Biochemist: The target is the addiction module toxin RelE, from an unclassified Candidatus Omnitrophota bacterium: MRYQLVFTSRAKKDLNRLPASLLDRFTKAFEQIARDPYCGKALKGELHNLFSYRMGDYRIIYQIEKNKVTVIVLKIGHRKDVYK

The starting nanobody, numbered sequentially, is: QVQLQESGGGLVQAGGSLRLSCAASGNTSVLIAMGWYRQAPGKEREFVAAISLVDTTKYADSVKGRFTISRDNAKNTVYLQMNSLKPEDTAVYYCASNPRRYWGQGTQVTVSS

A model of the two together, with the target as the first chain:
Amino acid sequence: MRYQLVFTSRAKKDLNRLPASLLDRFTKAFEQIARDPYCGKALKGELHNLFSYRMGDYRIIYQIEKNKVTVIVLKIGHRKDVYK
Amino acid sequence: QVQLQESGGGLVQAGGSLRLSCAASGNTSVLIAMGWYRQAPGKEREFVAAISLVDTTKYADSVKGRFTISRDNAKNTVYLQMNSLKPEDTAVYYCASNPRRYWGQGTQVTVSS
């Protein structure tokens, strides 16, 4: 039913830098992505099914591995910085 | 959803040690922060220790040097090693993940003098 989330080393470090006040909101976002990873915006020009989920001024960048029913969270950050 | 189950509480003499365990089950891949809180009778629940996805730890000043948080990702379990226990450590200890989201039912720790 739900996708499994896997966090890269980059995404884990990004999570550690987020304001603690946002952790509940990010948890809800991860639950929604796990329920339906196609809820995010598909990013163009990518070799892997890359998606962006918007949470206020923040973005969660992830890849969908449909065959493994897995979402790989690649990075998390403020919209000004996350695409660098 | 996620279920958290604490174990390892009990009665111990001052100066003794206990190890608390918190086993997580269910959709555990959404767990991004794990930690321990405690609540003594008549007091508010207070922070004790936390561990991040990259194993960075944080402790309340009252437990630094005496308590150690750790985890075993293969078992989805977080531990709190409590050494040099004092009567002031007497409380119900709660495991929390993403602390405003998932909580265990608590385990009683009683430290006698």

Structural biologist: Every structure and effect on binding here is computed by a prediction model, not measured.

Biochemist: What does S29N+N98V do?

Structural biologist: It ranks lower than the starting design, our baseline. The binder's Ser29, in CDR1, lies against the target's Gln4 and Leu5 and hydrogen-bonds to the Leu5 backbone. Its Asn98, in CDR3, hydrogen-bonds to the target's Thr27, which a valine side chain cannot do. The variant has no reliable placement, and either swap could be responsible.

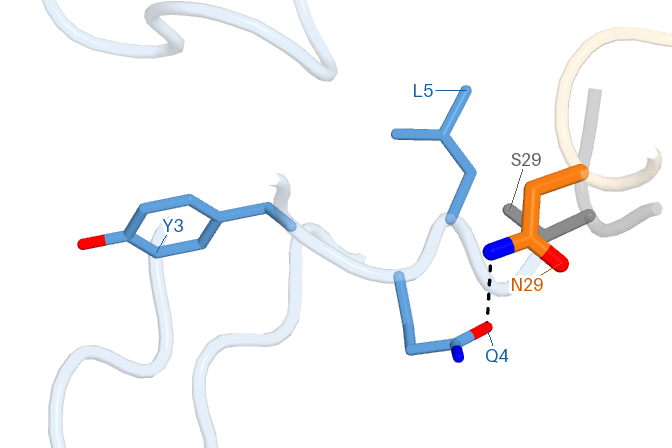
S29N near the target's Tyr3, Gln4 and Leu5, with the old side chain gray, the new one orange and target residues blue. Only one of the repeated predictions is pictured each time, with dashes for its possible hydrogen bonds; a bond that most other predictions lack is treated as absent in the text.

Biochemist: And N27Y+L53Y?

Structural biologist: The modelled interaction gets weaker. The binder's Asn27 has no consistent partner, while Leu53, in CDR2, nestles against the target's Phe7 and Lys12. Tyrosine may be too bulky there, but with two swaps and no trustworthy pose, that is a guess.

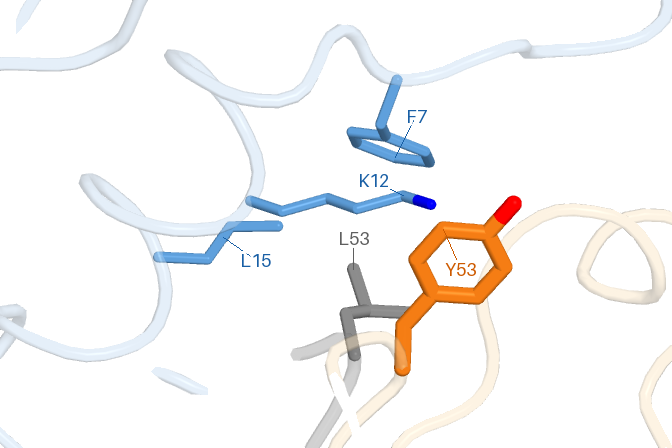
L53Y overlaid on the baseline pose, with the target's Phe7, Lys12 and Leu15.

Biochemist: What about S52G in CDR2?

Structural biologist: That is expected to reduce affinity. Ser52 hydrogen-bonds to the target's Asn16. Glycine removes the hydroxyl and makes the backbone more flexible, either of which might explain why the binder no longer docks convincingly.

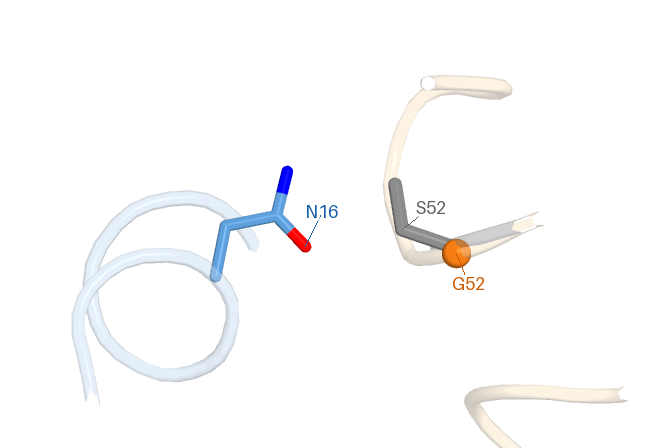
S52G overlaid on the baseline pose, with the target's Asn16.

Biochemist: Suppose we reverse a charge with R101D.

Structural biologist: The modelled interface deteriorates. Arg101, in CDR3, stretches over the target's Thr27 and Lys28 and forms a salt bridge with Glu31, though it sits near the positive charge of Lys28. Aspartate is much shorter and would probably repel Glu31. No dependable pose emerges.

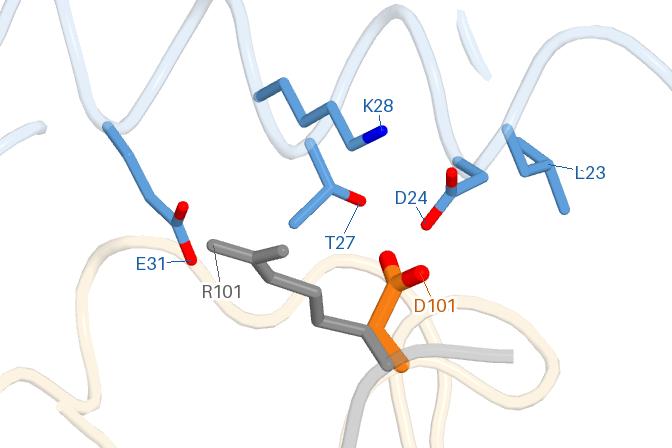
R101D overlaid on the baseline pose, with the target's Asp24, Thr27, Lys28 and Glu31.

Biochemist: How does N98S fare?

Structural biologist: It ranks lower, and its placement is uncertain. Serine can form hydrogen bonds, but it may be too short to reach the target's Thr27 as Asn98 does.

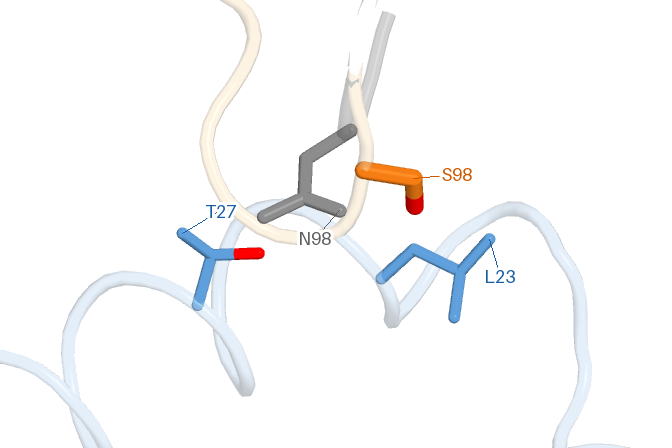
N98S overlaid on the baseline pose, with the target's Leu23 and Thr27.

Biochemist: What happens with V30I+V54A?

Structural biologist: The modelled interaction gets much stronger, and this becomes the baseline. In CDR1, Val30 touches only the target's Glu31, whereas isoleucine, one carbon larger, also reaches the target's Phe30. In CDR2, Ala54 keeps the contacts that valine makes with the target's Lys12 and Asn16, and the binder's Thr56 gains a hydrogen bond to Asn16. Fuller hydrophobic packing and a closer CDR2 fit are both plausible, so neither swap gets sole credit.

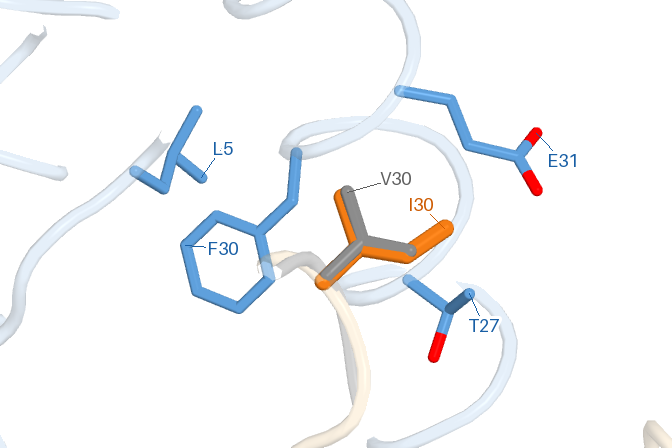
V30I with the target's Leu5, Thr27, Phe30 and Glu31.

Biochemist: On that background, what about S29H?

Structural biologist: It ranks below the baseline. Like serine, histidine lies against the target's Gln4 and Leu5, and the hydrogen bond to the Leu5 backbone survives. The contacts don't explain the drop.

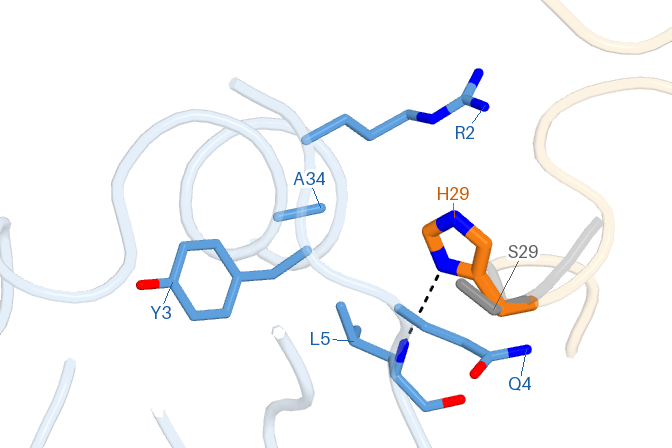
S29H with the target's Tyr3, Gln4, Leu5 and Ala34.

Biochemist: And R101Y?

Structural biologist: This swap is expected to enhance affinity, so it is carried forward. In the baseline, Arg101 forms salt bridges with the target's Asp24 and Glu31. Tyrosine gives up both and rests against Asp24, Thr27 and Lys28. My inference is that a broad, neutral ring covers this helix well while removing the repulsion from Lys28. Exposed salt bridges often contribute little, because water competes for the charges.

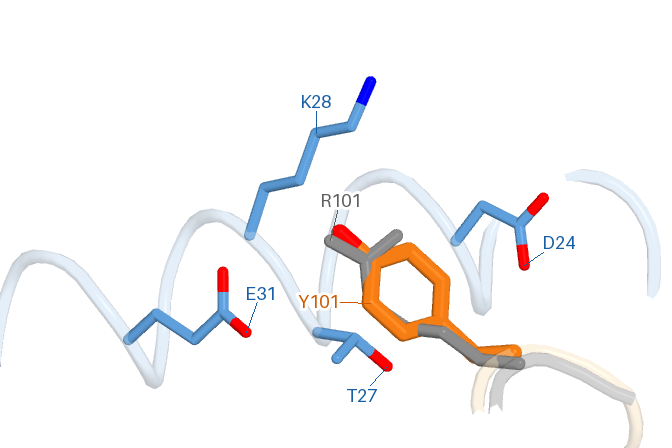
R101Y with the target's Asp24, Thr27, Lys28 and Glu31.

Biochemist: What does N98Q do?

Structural biologist: The modelled interface deteriorates sharply, leaving no credible pose. Glutamine keeps the amide of Asn98 but adds a methylene, which may push it out of position for bonding to the target's Thr27.

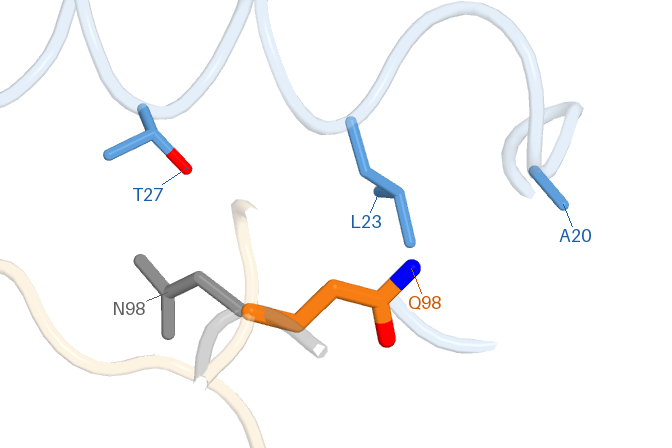
N98Q overlaid on the baseline pose, with the target's Leu23 and Thr27.

Biochemist: How about S29D+L53Y?

Structural biologist: That design ranks far lower and has no settled placement. Aspartate would bring a charge up to the target's strand at Gln4 and Leu5, and tyrosine could crowd its Phe7 and Lys12. Both designs containing L53Y lose ground, but each has a second swap, so the blame stays unassigned.

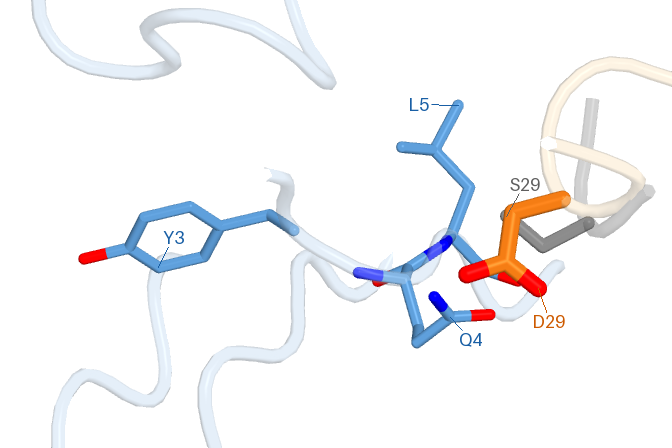
S29D overlaid on the baseline pose, with the target's Tyr3, Gln4 and Leu5.

Biochemist: And N98T?

Structural biologist: The modelled interaction gets much weaker, with no clear docking arrangement. Threonine is polar, but it branches close to the backbone and probably cannot reproduce the reach of Asn98 toward the target's Thr27.

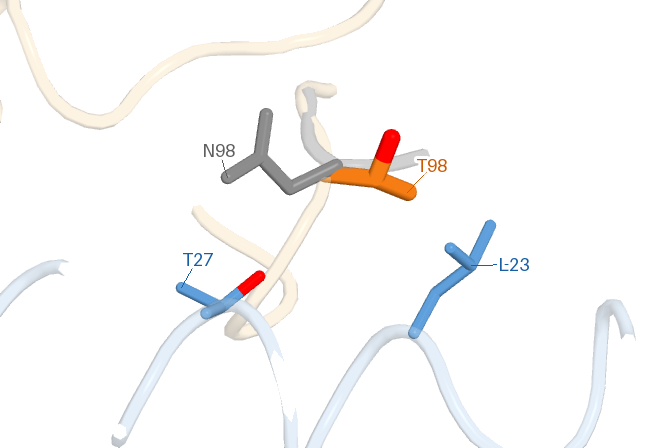
N98T overlaid on the baseline pose, with the target's Leu23 and Thr27.

Biochemist: What comes of Y101N?

Structural biologist: It is expected to reduce affinity greatly, and the pose becomes unreliable. A small amide presumably cannot cover the target's Asp24, Thr27 and Lys28 as the ring does. Being neutral is evidently not enough here.

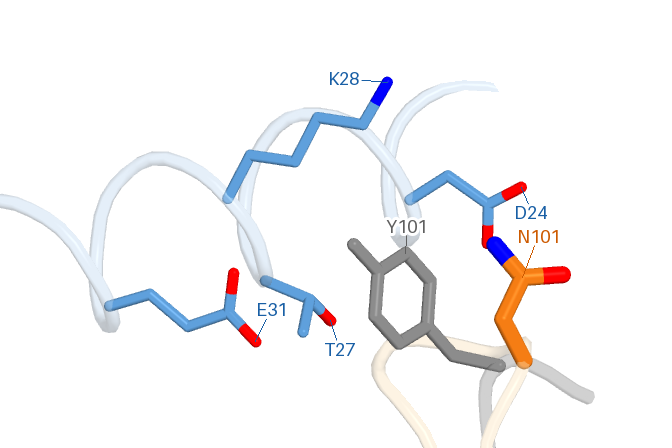
Y101N overlaid on the baseline pose, with the target's Asp24, Thr27, Lys28 and Glu31.

Biochemist: What about N98T+Y102R?

Structural biologist: It ranks far below the baseline, without a trustworthy pose. Tyr102, in CDR3, leans on the target's Thr27 and hydrogen-bonds to Glu31. Arginine could in principle pair with that glutamate, but it doesn't rescue N98T. Since N98T alone is already costly, this says little about arginine itself.

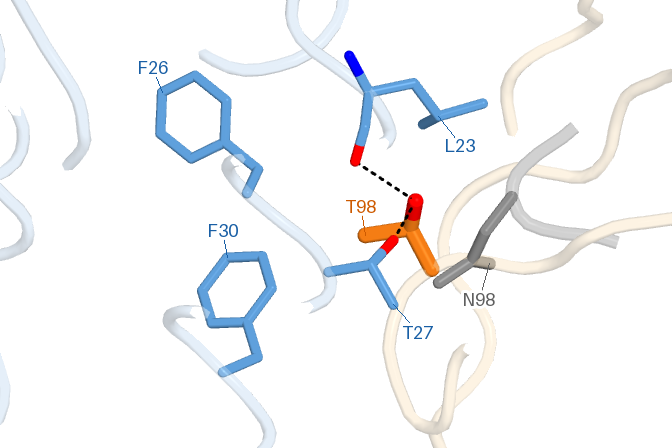
N98T with the target's Leu23, Phe26, Thr27 and Phe30.

Biochemist: Back in CDR1, what does I32T do?

Structural biologist: The modelled interface improves, giving a new baseline. Ile32 touches the target's Phe7, Leu15 and Phe30, and threonine keeps only the latter two. The binder's Ser52 and Thr56 also lose their hydrogen bonds to Asn16. A smaller side chain may let the surfaces settle together differently, but the contacts don't account for the gain.

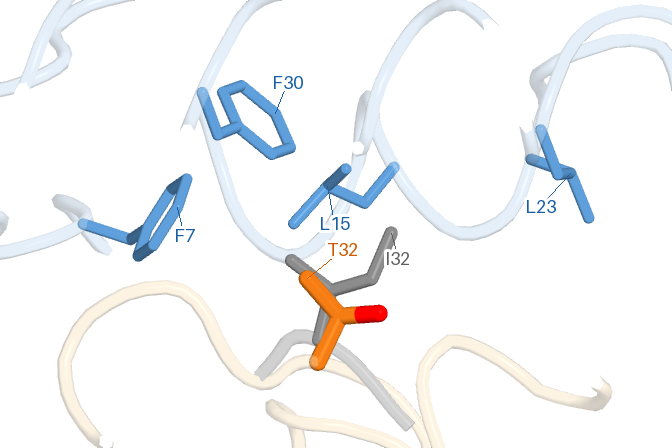
I32T with the target's Phe7, Leu15, Leu23 and Phe30.

Biochemist: And N98K+Y102H?

Structural biologist: The modelled interaction gets far weaker, and the binder finds no definite position. Lysine puts a long, charged chain where Asn98 bonds to the target's Thr27, and histidine may not reach Glu31 as Tyr102 does. The other results at position 98 make lysine a suspect, though the effects can't be separated.

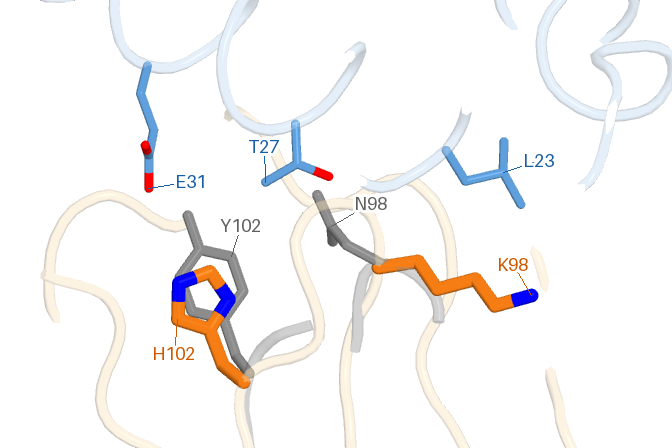
N98K+Y102H overlaid on the baseline pose, with the target's Leu23, Thr27 and Glu31.

Biochemist: How does I30D fare?

Structural biologist: The modelled interface deteriorates severely, with no convincing pose. The binder's Ile30 sits against the target's Phe30 and Glu31. Aspartate would place a negative charge beside both a hydrophobic ring and another acid, which is the likely problem.

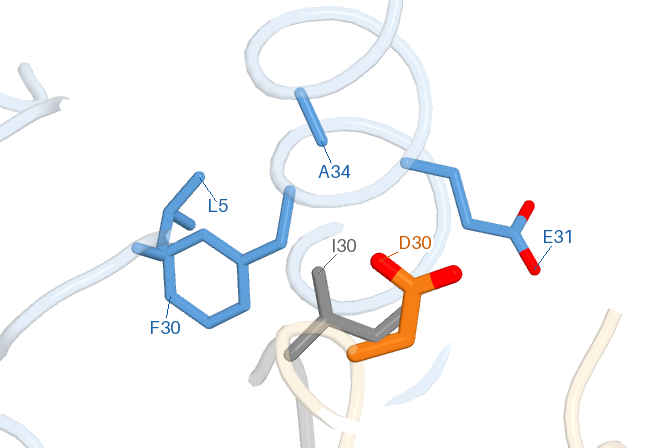
I30D overlaid on the baseline pose, with the target's Leu5, Phe30, Glu31 and Ala34.

Biochemist: What about N27I+Y101H?

Structural biologist: It ranks much lower and cannot be placed reliably. The binder's Asn27 only grazes the target's Tyr3 and Ala34, while Tyr101 covers Asp24, Thr27 and Lys28. Histidine's smaller, more polar ring may cover them less well, though N27I could also disturb the CDR1 loop.

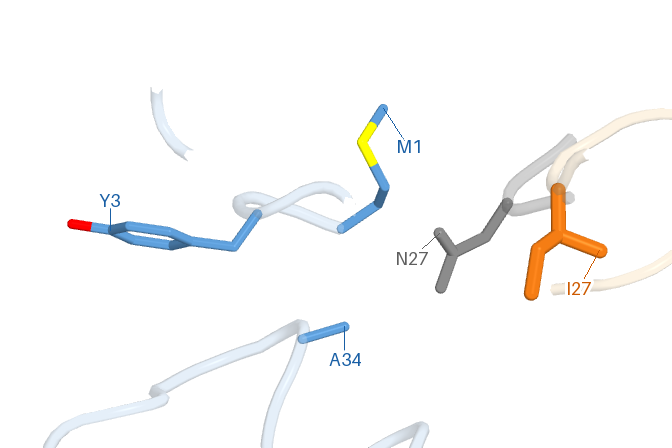
N27I overlaid on the baseline pose, with the target's Met1, Tyr3 and Ala34.

Biochemist: Which design comes out best overall?

Structural biologist: The one carrying V30I+I32T+V54A+R101Y, which ranks far higher than the start and has a confidently predicted interface: QVQLQESGGGLVQAGGSLRLSCAASGNTSILTAMGWYRQAPGKEREFVAAISLADTTKYADSVKGRFTISRDNAKNTVYLQMNSLKPEDTAVYYCASNPRYYWGQGTQVTVSS

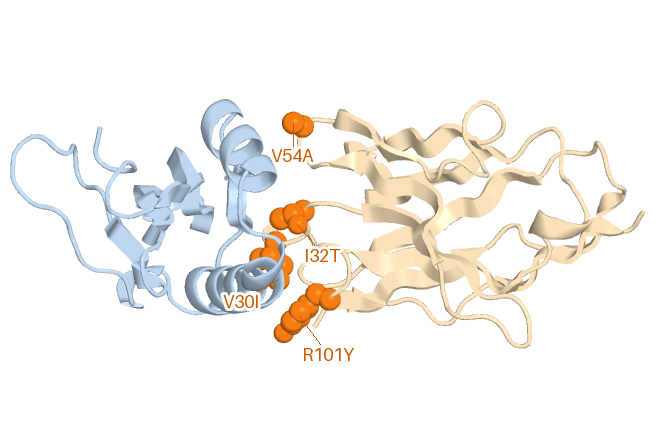
The final complex, with the target pale blue, the binder pale orange and side chains that differ from the start as orange spheres.

Biochemist: So what does this target want from a binder?

Structural biologist: The predictions favor close coverage of its helix from Leu23 to Glu31. In the binder's CDR3, that means Asn98 hydrogen-bonding to Thr27, Pro99 against Leu23, a large neutral ring at 101 across Asp24, Thr27 and Lys28, and Tyr102 bonding to Glu31. Position 98 looks especially exacting, since serine, threonine and glutamine each rank lower on their own.

In CDR1, they favor serine at 29 against the target's Leu5 backbone, hydrophobic isoleucine at 30 against its Phe30, and the modest bulk of threonine at 32 beside its Leu15 and Phe30. In CDR2, Leu53 rests on the target's Phe7 and Lys12, and Ala54 is supported only together with Ile30. Ser52 is preferred to glycine on the starting background, although its bond to the target's Asn16 is absent from the best design.

The predictions argue against replacing the binder's Asn98, putting an acid at 30, histidine at 29 or a short polar side chain at 101, and, less certainly, tyrosine at 53.